Mutating a minibinder against a bacterial ferredoxin

The target is a bacterial 4Fe-4S ferredoxin, a type of small protein that carries electrons on iron-sulfur clusters. Its sequence, possibly one domain of a longer protein, is: MSKITIFRQACKGVEDCGICIFVCPKQVLIGSDEMNEVGYLPPQVKDESLCTGCQNCMISCPDFSIVVEKDASKPAAERGEEDG

The site spans strands, helices and loops of the ferredoxin. The minibinder that faces it starts as: SPPLIEATIKNGILKLVLAKDLPEDKIELFIKKGAILAASAPGLINHVEIGIADGDDETIVESQDFSDLSPEERKKLADEMRDKYAKDILALQ

Folding the sequences together gives this model.
């Protein structure tokens, strides 16, 4: 399962950009409801489970505000709920 | 298909491993982008490490630590890097 991290403060907003939303073949990303500290609306993750780890969003982002960790959860290490 | 970039974020370290078969200008682009991202993400990233993979071998080509910089100092550094590299980043994309 891939893990998506969005660095909200680095993004200049999907209203004028939106490349990450456009290039995602599984429509994993949508625009945020809240502005970042500089007044832009960055992307947010709609459904991380749809992500295939293709990295189009990460590679294409002009601000490199999205990091995709492909297969971040090892199958043998993820066995249900955790203590704590 | 195998990823062109492997990325991990762990213990405040952003690690990028770039595939050797990427063009040299793309490698330079991602080094610049990775450094800017790490500098601009206080509280999440304190160190960036970028390597190039060639089969089973990896060569570290960039390592920067931001732990000694305040959030204000990191923002200034990130803005300076963005300004300095803005034309290069746009031209390489």
């Amino acid at each position: 399962m891939s893990k998506i991290t969005i660095f909200r403060q680095a993004c200049k907003g999907v209203e004028d950009c939106g490349i990450c939303i456009f290039v995602c073949p599984k429509q994993v990303l949508i625009g945020s409801d809240e502005m970042n500290e500089v007044g832009y609306l960055p992307p947010q993750v709609k459904d991380e489970s749809l992500c295939t780890g293709c990295q189009n969003c990460m590679i294409s982002c002009p601000d490199f505000s999205i990091v995709v960790e492909k297969d971040a959860s090892k199958p043998a290490a993820e066995r249900g709920e955790e203590d704590g | 298909s195998p990823p062109l970039i492997e990325a991990t974020i762990k213990n405040g370290i952003l690690k990028l491993v770039l595939a050797k078969d990427l063009p040299e200008d793309k490698i330079e682009l991602f080094i610049k982008k990775g450094a800017i991202l790490a500098a601009s993400a206080p509280g999440l990233i304190n160190h960036v490490e970028i390597g190039i993979a060639d089969g089973d071998d990896e060569t570290i080509v960039e390592s920067q630590d931001f732990s000694d910089l305040s959030p204000e100092e990191r923002k200034k550094l990130a803005d300076e890097m963005r300004d300095k590299y803005a034309k290069d980043i746009l031209a390489l994309q």

Within that site, the target offers nonpolar side chains such as F7, M58, I59, F64 and V67, and polar ones such as T5, Q55, D63 and E69. Every structure and binding change described here is a computational prediction, not a laboratory observation. Each candidate is made from the best design so far, called the parent, and replaces it only by ranking higher.

What does P3Y, in the binder's opening loop, do? Computed binding goes down. The proline rests against target K70, whereas the tyrosine only grazes target P62 and D63, with the binder in a different pose. The rigid proline may help hold this loop in position.

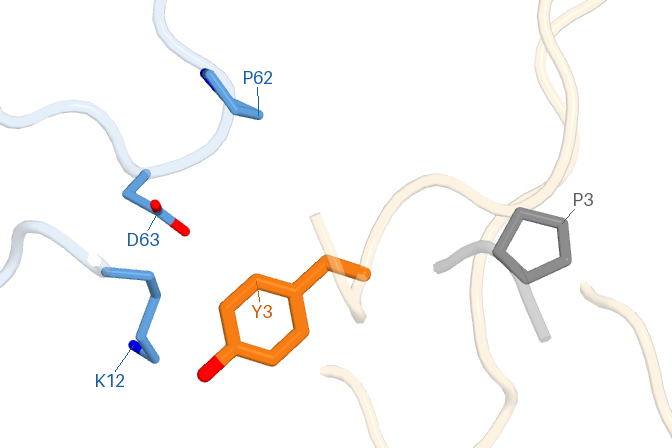
P3Y is shown near target K12, P62 and D63, with the old binder laid onto the new pose, the old side chain gray, the new one orange and target residues blue. In every panel, a dashed line is a polar contact in that particular model; some don't hold up in repeat predictions, and the text doesn't count them.

How about I5T in the first strand, with L44M in a loop? This candidate ranks lower. Binder I5 makes a backbone hydrogen bond to target Q55 and touches target M58, but threonine keeps neither contact. Methionine at 44 still meets target F7, so the smaller, more polar residue at 5 is the likelier cause, despite new contacts from the opening loop.

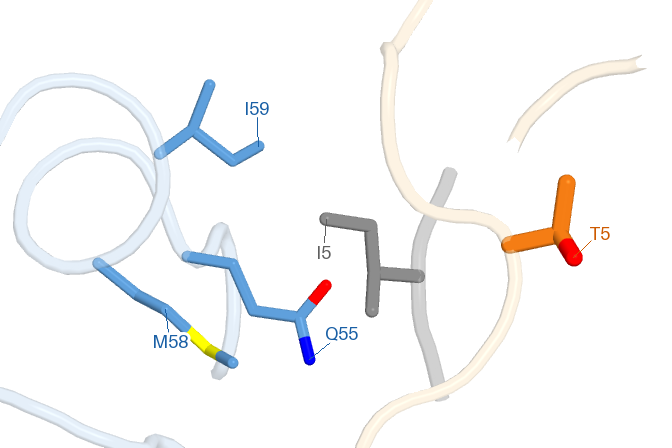
I5T is shown with target Q55, M58 and I59.

What if I9V in the first strand is paired with F30L in the first helix? The pair ranks below the parent. Binder I9 touches target T5, F7 and V67 and has a backbone hydrogen bond to target E69, while valine finds no steady partner here. The pose shifts, and position 30 moves from target I59 to F64. Either smaller side chain could be responsible.

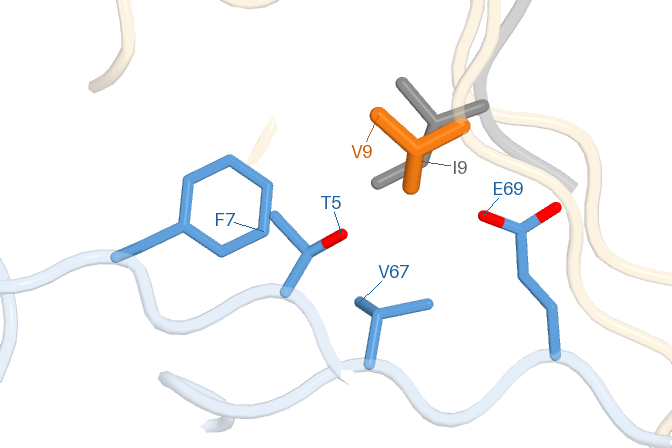
I9V is shown with target T5, F7, V67 and E69.

How does the binder respond to two new charges, F30D and L44K? Computed binding drops steeply. In the parent, F30 lies against target I59 and L44 against target F7. The candidate cannot be placed reliably, so its contacts are unknown, but charges would probably give up water at these nonpolar surfaces for little return.

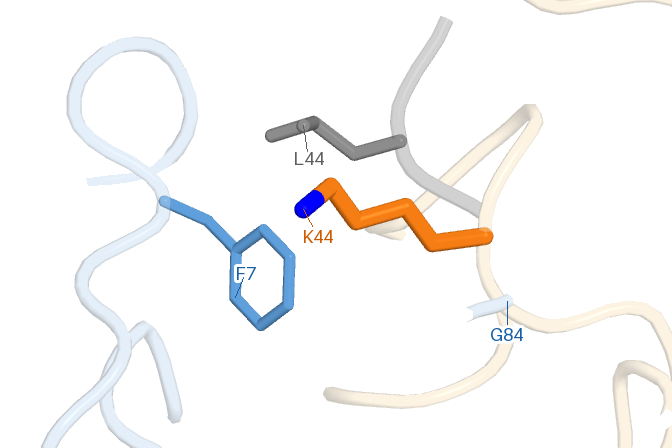
L44K is shown with target F7 and G84.

What comes of L16W in the second strand and L37M in the first helix? The ranking is about level, and the parent stays. Position 16 switches from target F64 to M58, while 37 keeps target F7 and F64. As the pose shifts, binder I36, R82 and A86 reach target F64, but binder I5, F30 and K33 lose contacts. Gains and losses seem to cancel.

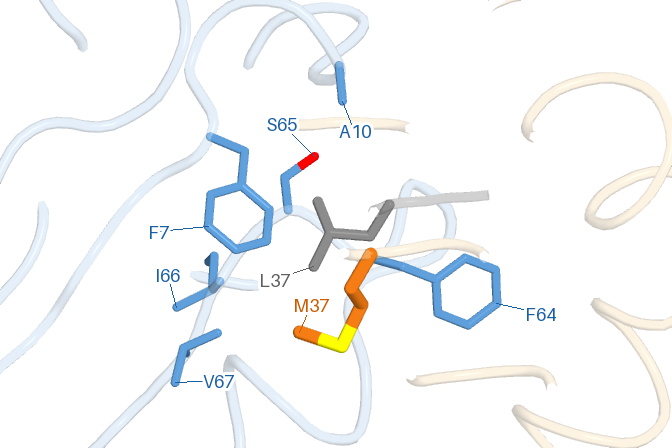
L37M is shown among target residues including F7, A10, F64 and V67.

Where does L4M in the opening loop, with T8K in the first strand, leave the design? It ranks higher, and both mutations are carried forward. Position 4 trades a backbone hydrogen bond to target Q55 for contact with target I59, a natural partner for flexible, nonpolar methionine. Position 8 only brushes target E69 before and after. That points toward L4M, though neither mutation is tested alone.

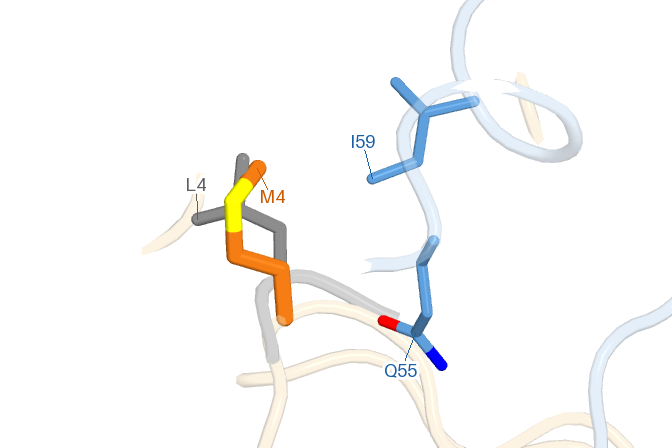
L4M is shown with target Q55 and I59.

What is the effect of A7S, which adds a hydroxyl group in the first strand? The candidate ranks far lower. Alanine sits against target M58, and with serine the binder has no dependable placement. A plausible reading is that the hydroxyl lands in nonpolar surroundings without a hydrogen-bond partner.

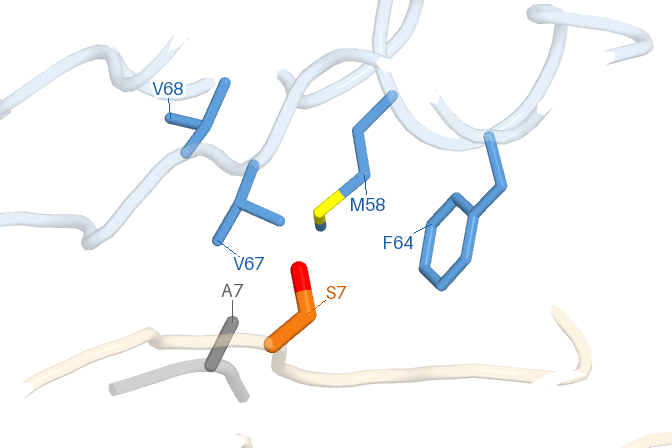
A7S is laid onto the earlier design's pose, beside target M58, F64, V67 and V68.

What happens with K8T and, in the first helix, G34I? Computed binding goes down sharply. Position 8 still only skims target E69. Isoleucine presses on target F64, which glycine hardly reaches, and binder I5 loses target M58. Since K8T merely restores the starting residue, the added bulk at 34 is the main suspect, perhaps wedging the surfaces apart.

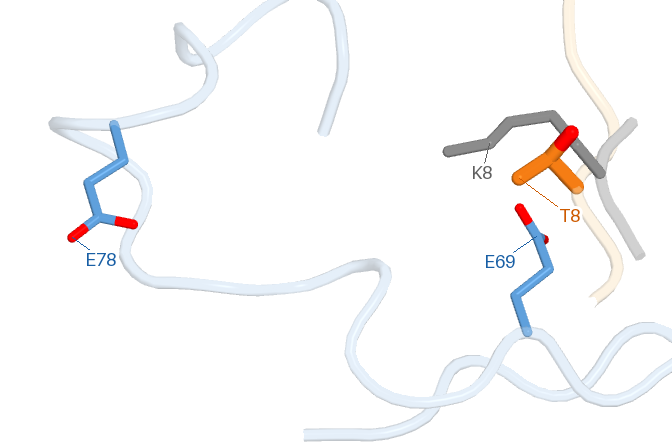
K8T is shown with target E69 and E78.

How do E6D in the first strand and A41L in a loop fare? They rank far below the parent. Binder E6 has only a glancing contact with target Q55, while A41 fits against target F7. No trustworthy pose emerges for the candidate. Leucine may crowd the ring, and aspartate generally suits strands less well than glutamate, so both could contribute.

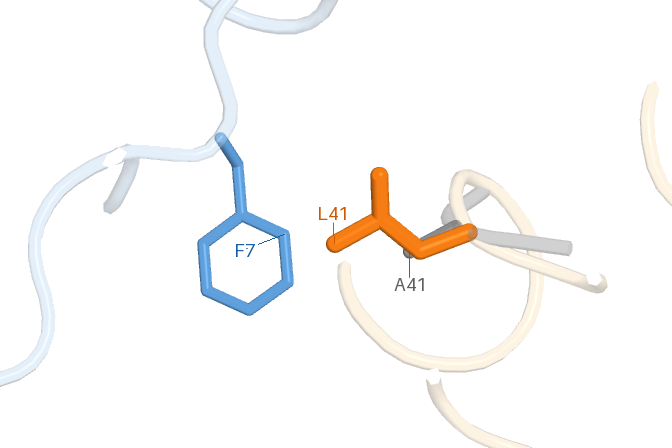
A41L is laid onto the earlier design's pose, beside target F7.

What about a longer nonpolar side chain, A7M? Computed binding falls a long way. Alanine's contact with target M58 gives way to an uncertain pose. Methionine is nonpolar too, so polarity alone cannot explain this position. Taken with serine, the result suggests that space is tight.

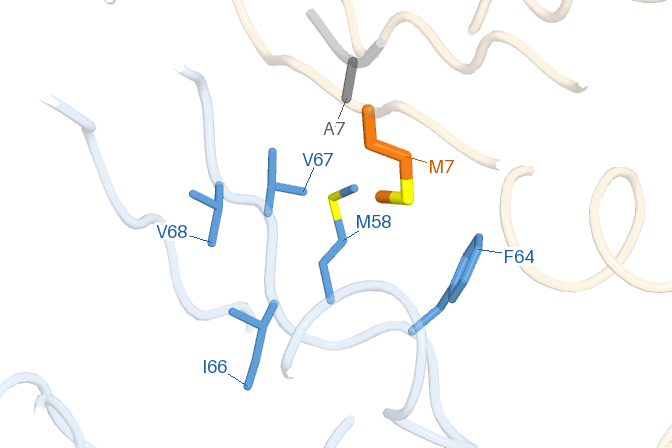
A7M is shown with target M58, F64, I66, V67 and V68.

What follows from the neighboring mutations K8Y and I9S? The ranking drops greatly, and the binder's placement becomes unreliable. In the parent, K8 scarcely meets target E69, whereas I9 covers target T5, F7 and V67. Serine probably offers too little nonpolar surface there, although the tyrosine cannot be ruled out.

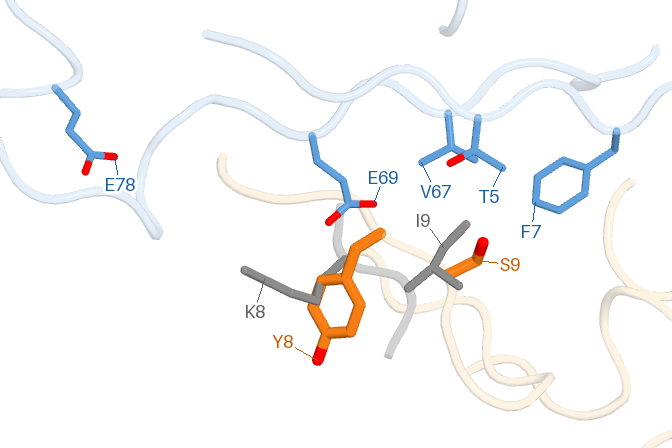
I9S and K8Y are shown with target T5, F7, V67, E69 and E78.

How does P3A combine with A7K? This candidate ranks much lower. In the current parent, P3 only grazes target Q55, while A7 touches target M58. The new pose is too uncertain to read. P3A may contribute, but a long, charged lysine is unlikely to suit a position that accepts neither serine nor methionine.

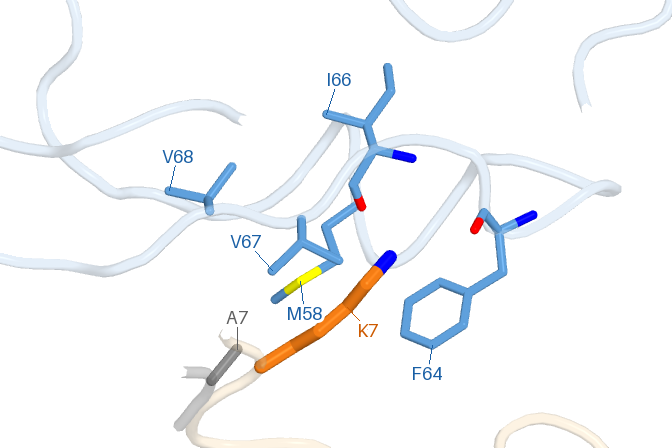
A7K is laid onto the earlier design's pose, beside target M58, F64, I66, V67 and V68.

What does L37N, an amide in place of a leucine in the first helix, bring? Computed binding goes up, and this becomes the parent. Leucine lies against target F7 and F64. Asparagine keeps the F7 contact and hydrogen-bonds to the backbone of target D63 and F64. Binder K33 also gains a salt bridge with target D63, though it nears the like-charged target K12, and binder I9 loses target F7. The new bonds apparently outweigh those costs: a polar group can suit a nonpolar patch when backbone partners lie within reach.

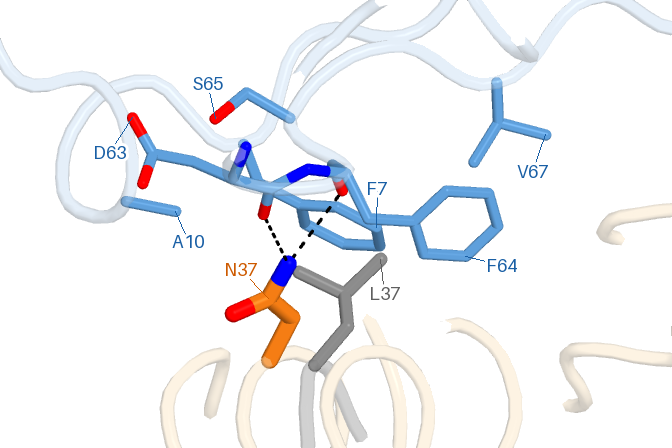
L37N is shown with target F7, A10, D63, F64, S65 and V67.

What if I9K is joined by K26M in the first helix? The result is a large fall in rank. Lysine at 9 loses the contacts with target T5 and V67 and the backbone bond to target E69. Position 26 gives up a hydrogen bond to the backbone of target I59, which methionine's side chain cannot donate, and meets target F64 in a different pose. Both losses may matter.

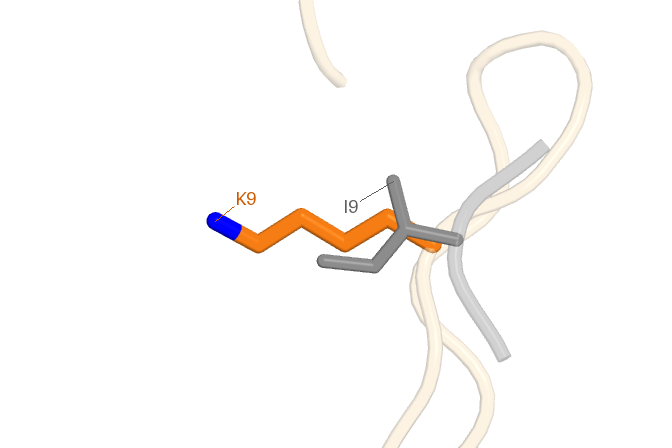
I9K is shown with the old binder laid onto the new pose and no target residue close enough to draw.

How does I9V do alongside L14M in the second strand? The candidate ranks higher, and both mutations are kept. Valine retains target T5, lets go of V67 and makes its backbone hydrogen bond to target K3 instead of E69. Position 14 keeps target F7 but also loses V67, while binder K8 settles against target E69. The strand may sit better this way, though the contacts do not clearly explain the gain. I9V ranks lower with F30L in an earlier parent, so valine alone cannot take the credit.

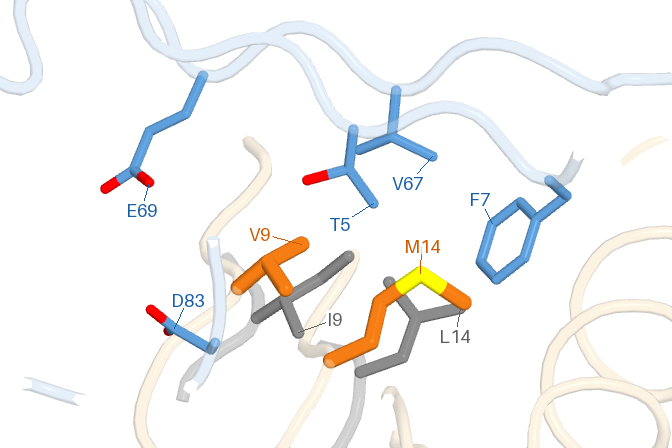
I9V and L14M are shown with target T5, F7, V67, E69 and D83.

What do P3T and M4F do in the opening loop? Computed binding goes far down. Position 3 moves from the fringes of target Q55 and K70 onto I59, and phenylalanine spreads over target Q55, M58, I59 and F64, where methionine meets only I59. Binder A7 and V9 gain contacts too. However, binder I5 loses target Q55 and M58, and binder K26 loses its bond to target I59. The new contacts seem to displace more valuable ones.

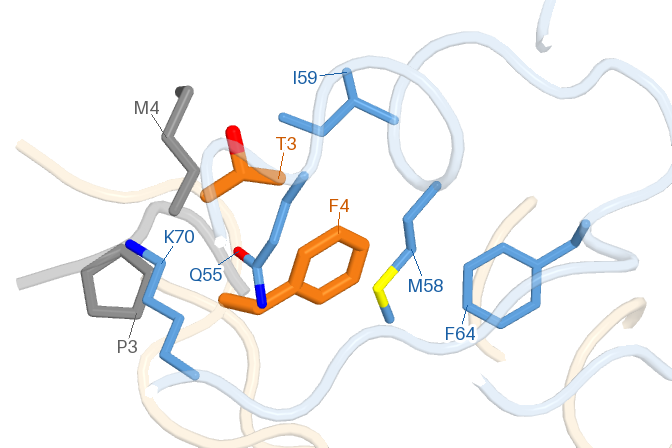
M4F and P3T are shown with target Q55, M58, I59, F64 and K70.

The best design carries L4M, T8K, I9V, L14M and L37N. It ranks far above the start, and its interface is predicted with confidence. Its sequence is: SPPMIEAKVKNGIMKLVLAKDLPEDKIELFIKKGAINAASAPGLINHVEIGIADGDDETIVESQDFSDLSPEERKKLADEMRDKYAKDILALQ

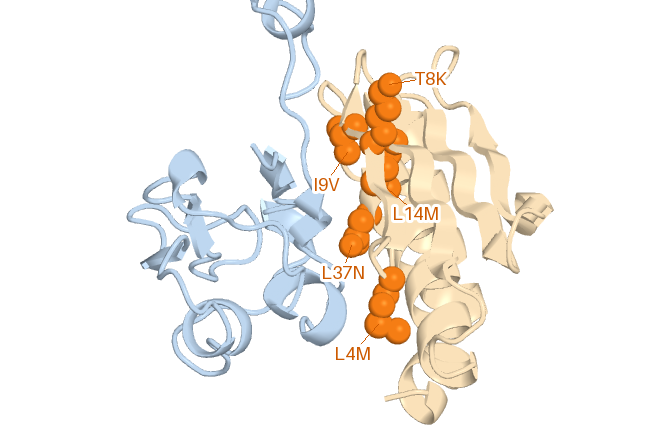
The whole final complex is shown with the target pale blue, the binder pale orange and the side chains that differ from the start as orange spheres.

So what does this target want from a binder? The predictions favor nonpolar cover for its nonpolar side chains: binder M14, A41, L44 and I45 around target F7, binder L16 and F30 on target F64, and binder M4 and I5 on target I59 and M58. They also favor a first strand held by backbone hydrogen bonds, from binder I5 to target Q55 and from binder V9 to target K3, with branched nonpolar side chains at both positions.

Polar residues are favored where they have partners. Binder N37, the one gain traced to a single mutation, bonds to the backbone of target D63 and F64, while binder K33 pairs with target D63 and binder K26 reaches the backbone of target I59.

The predictions favor keeping alanine at binder position 7 and proline at 3. Less certainly, since the evidence comes from paired mutations, they argue against bulk at 34 and 41, an aromatic ring at 4, and polar or charged side chains at 5, 9, 30 and 44.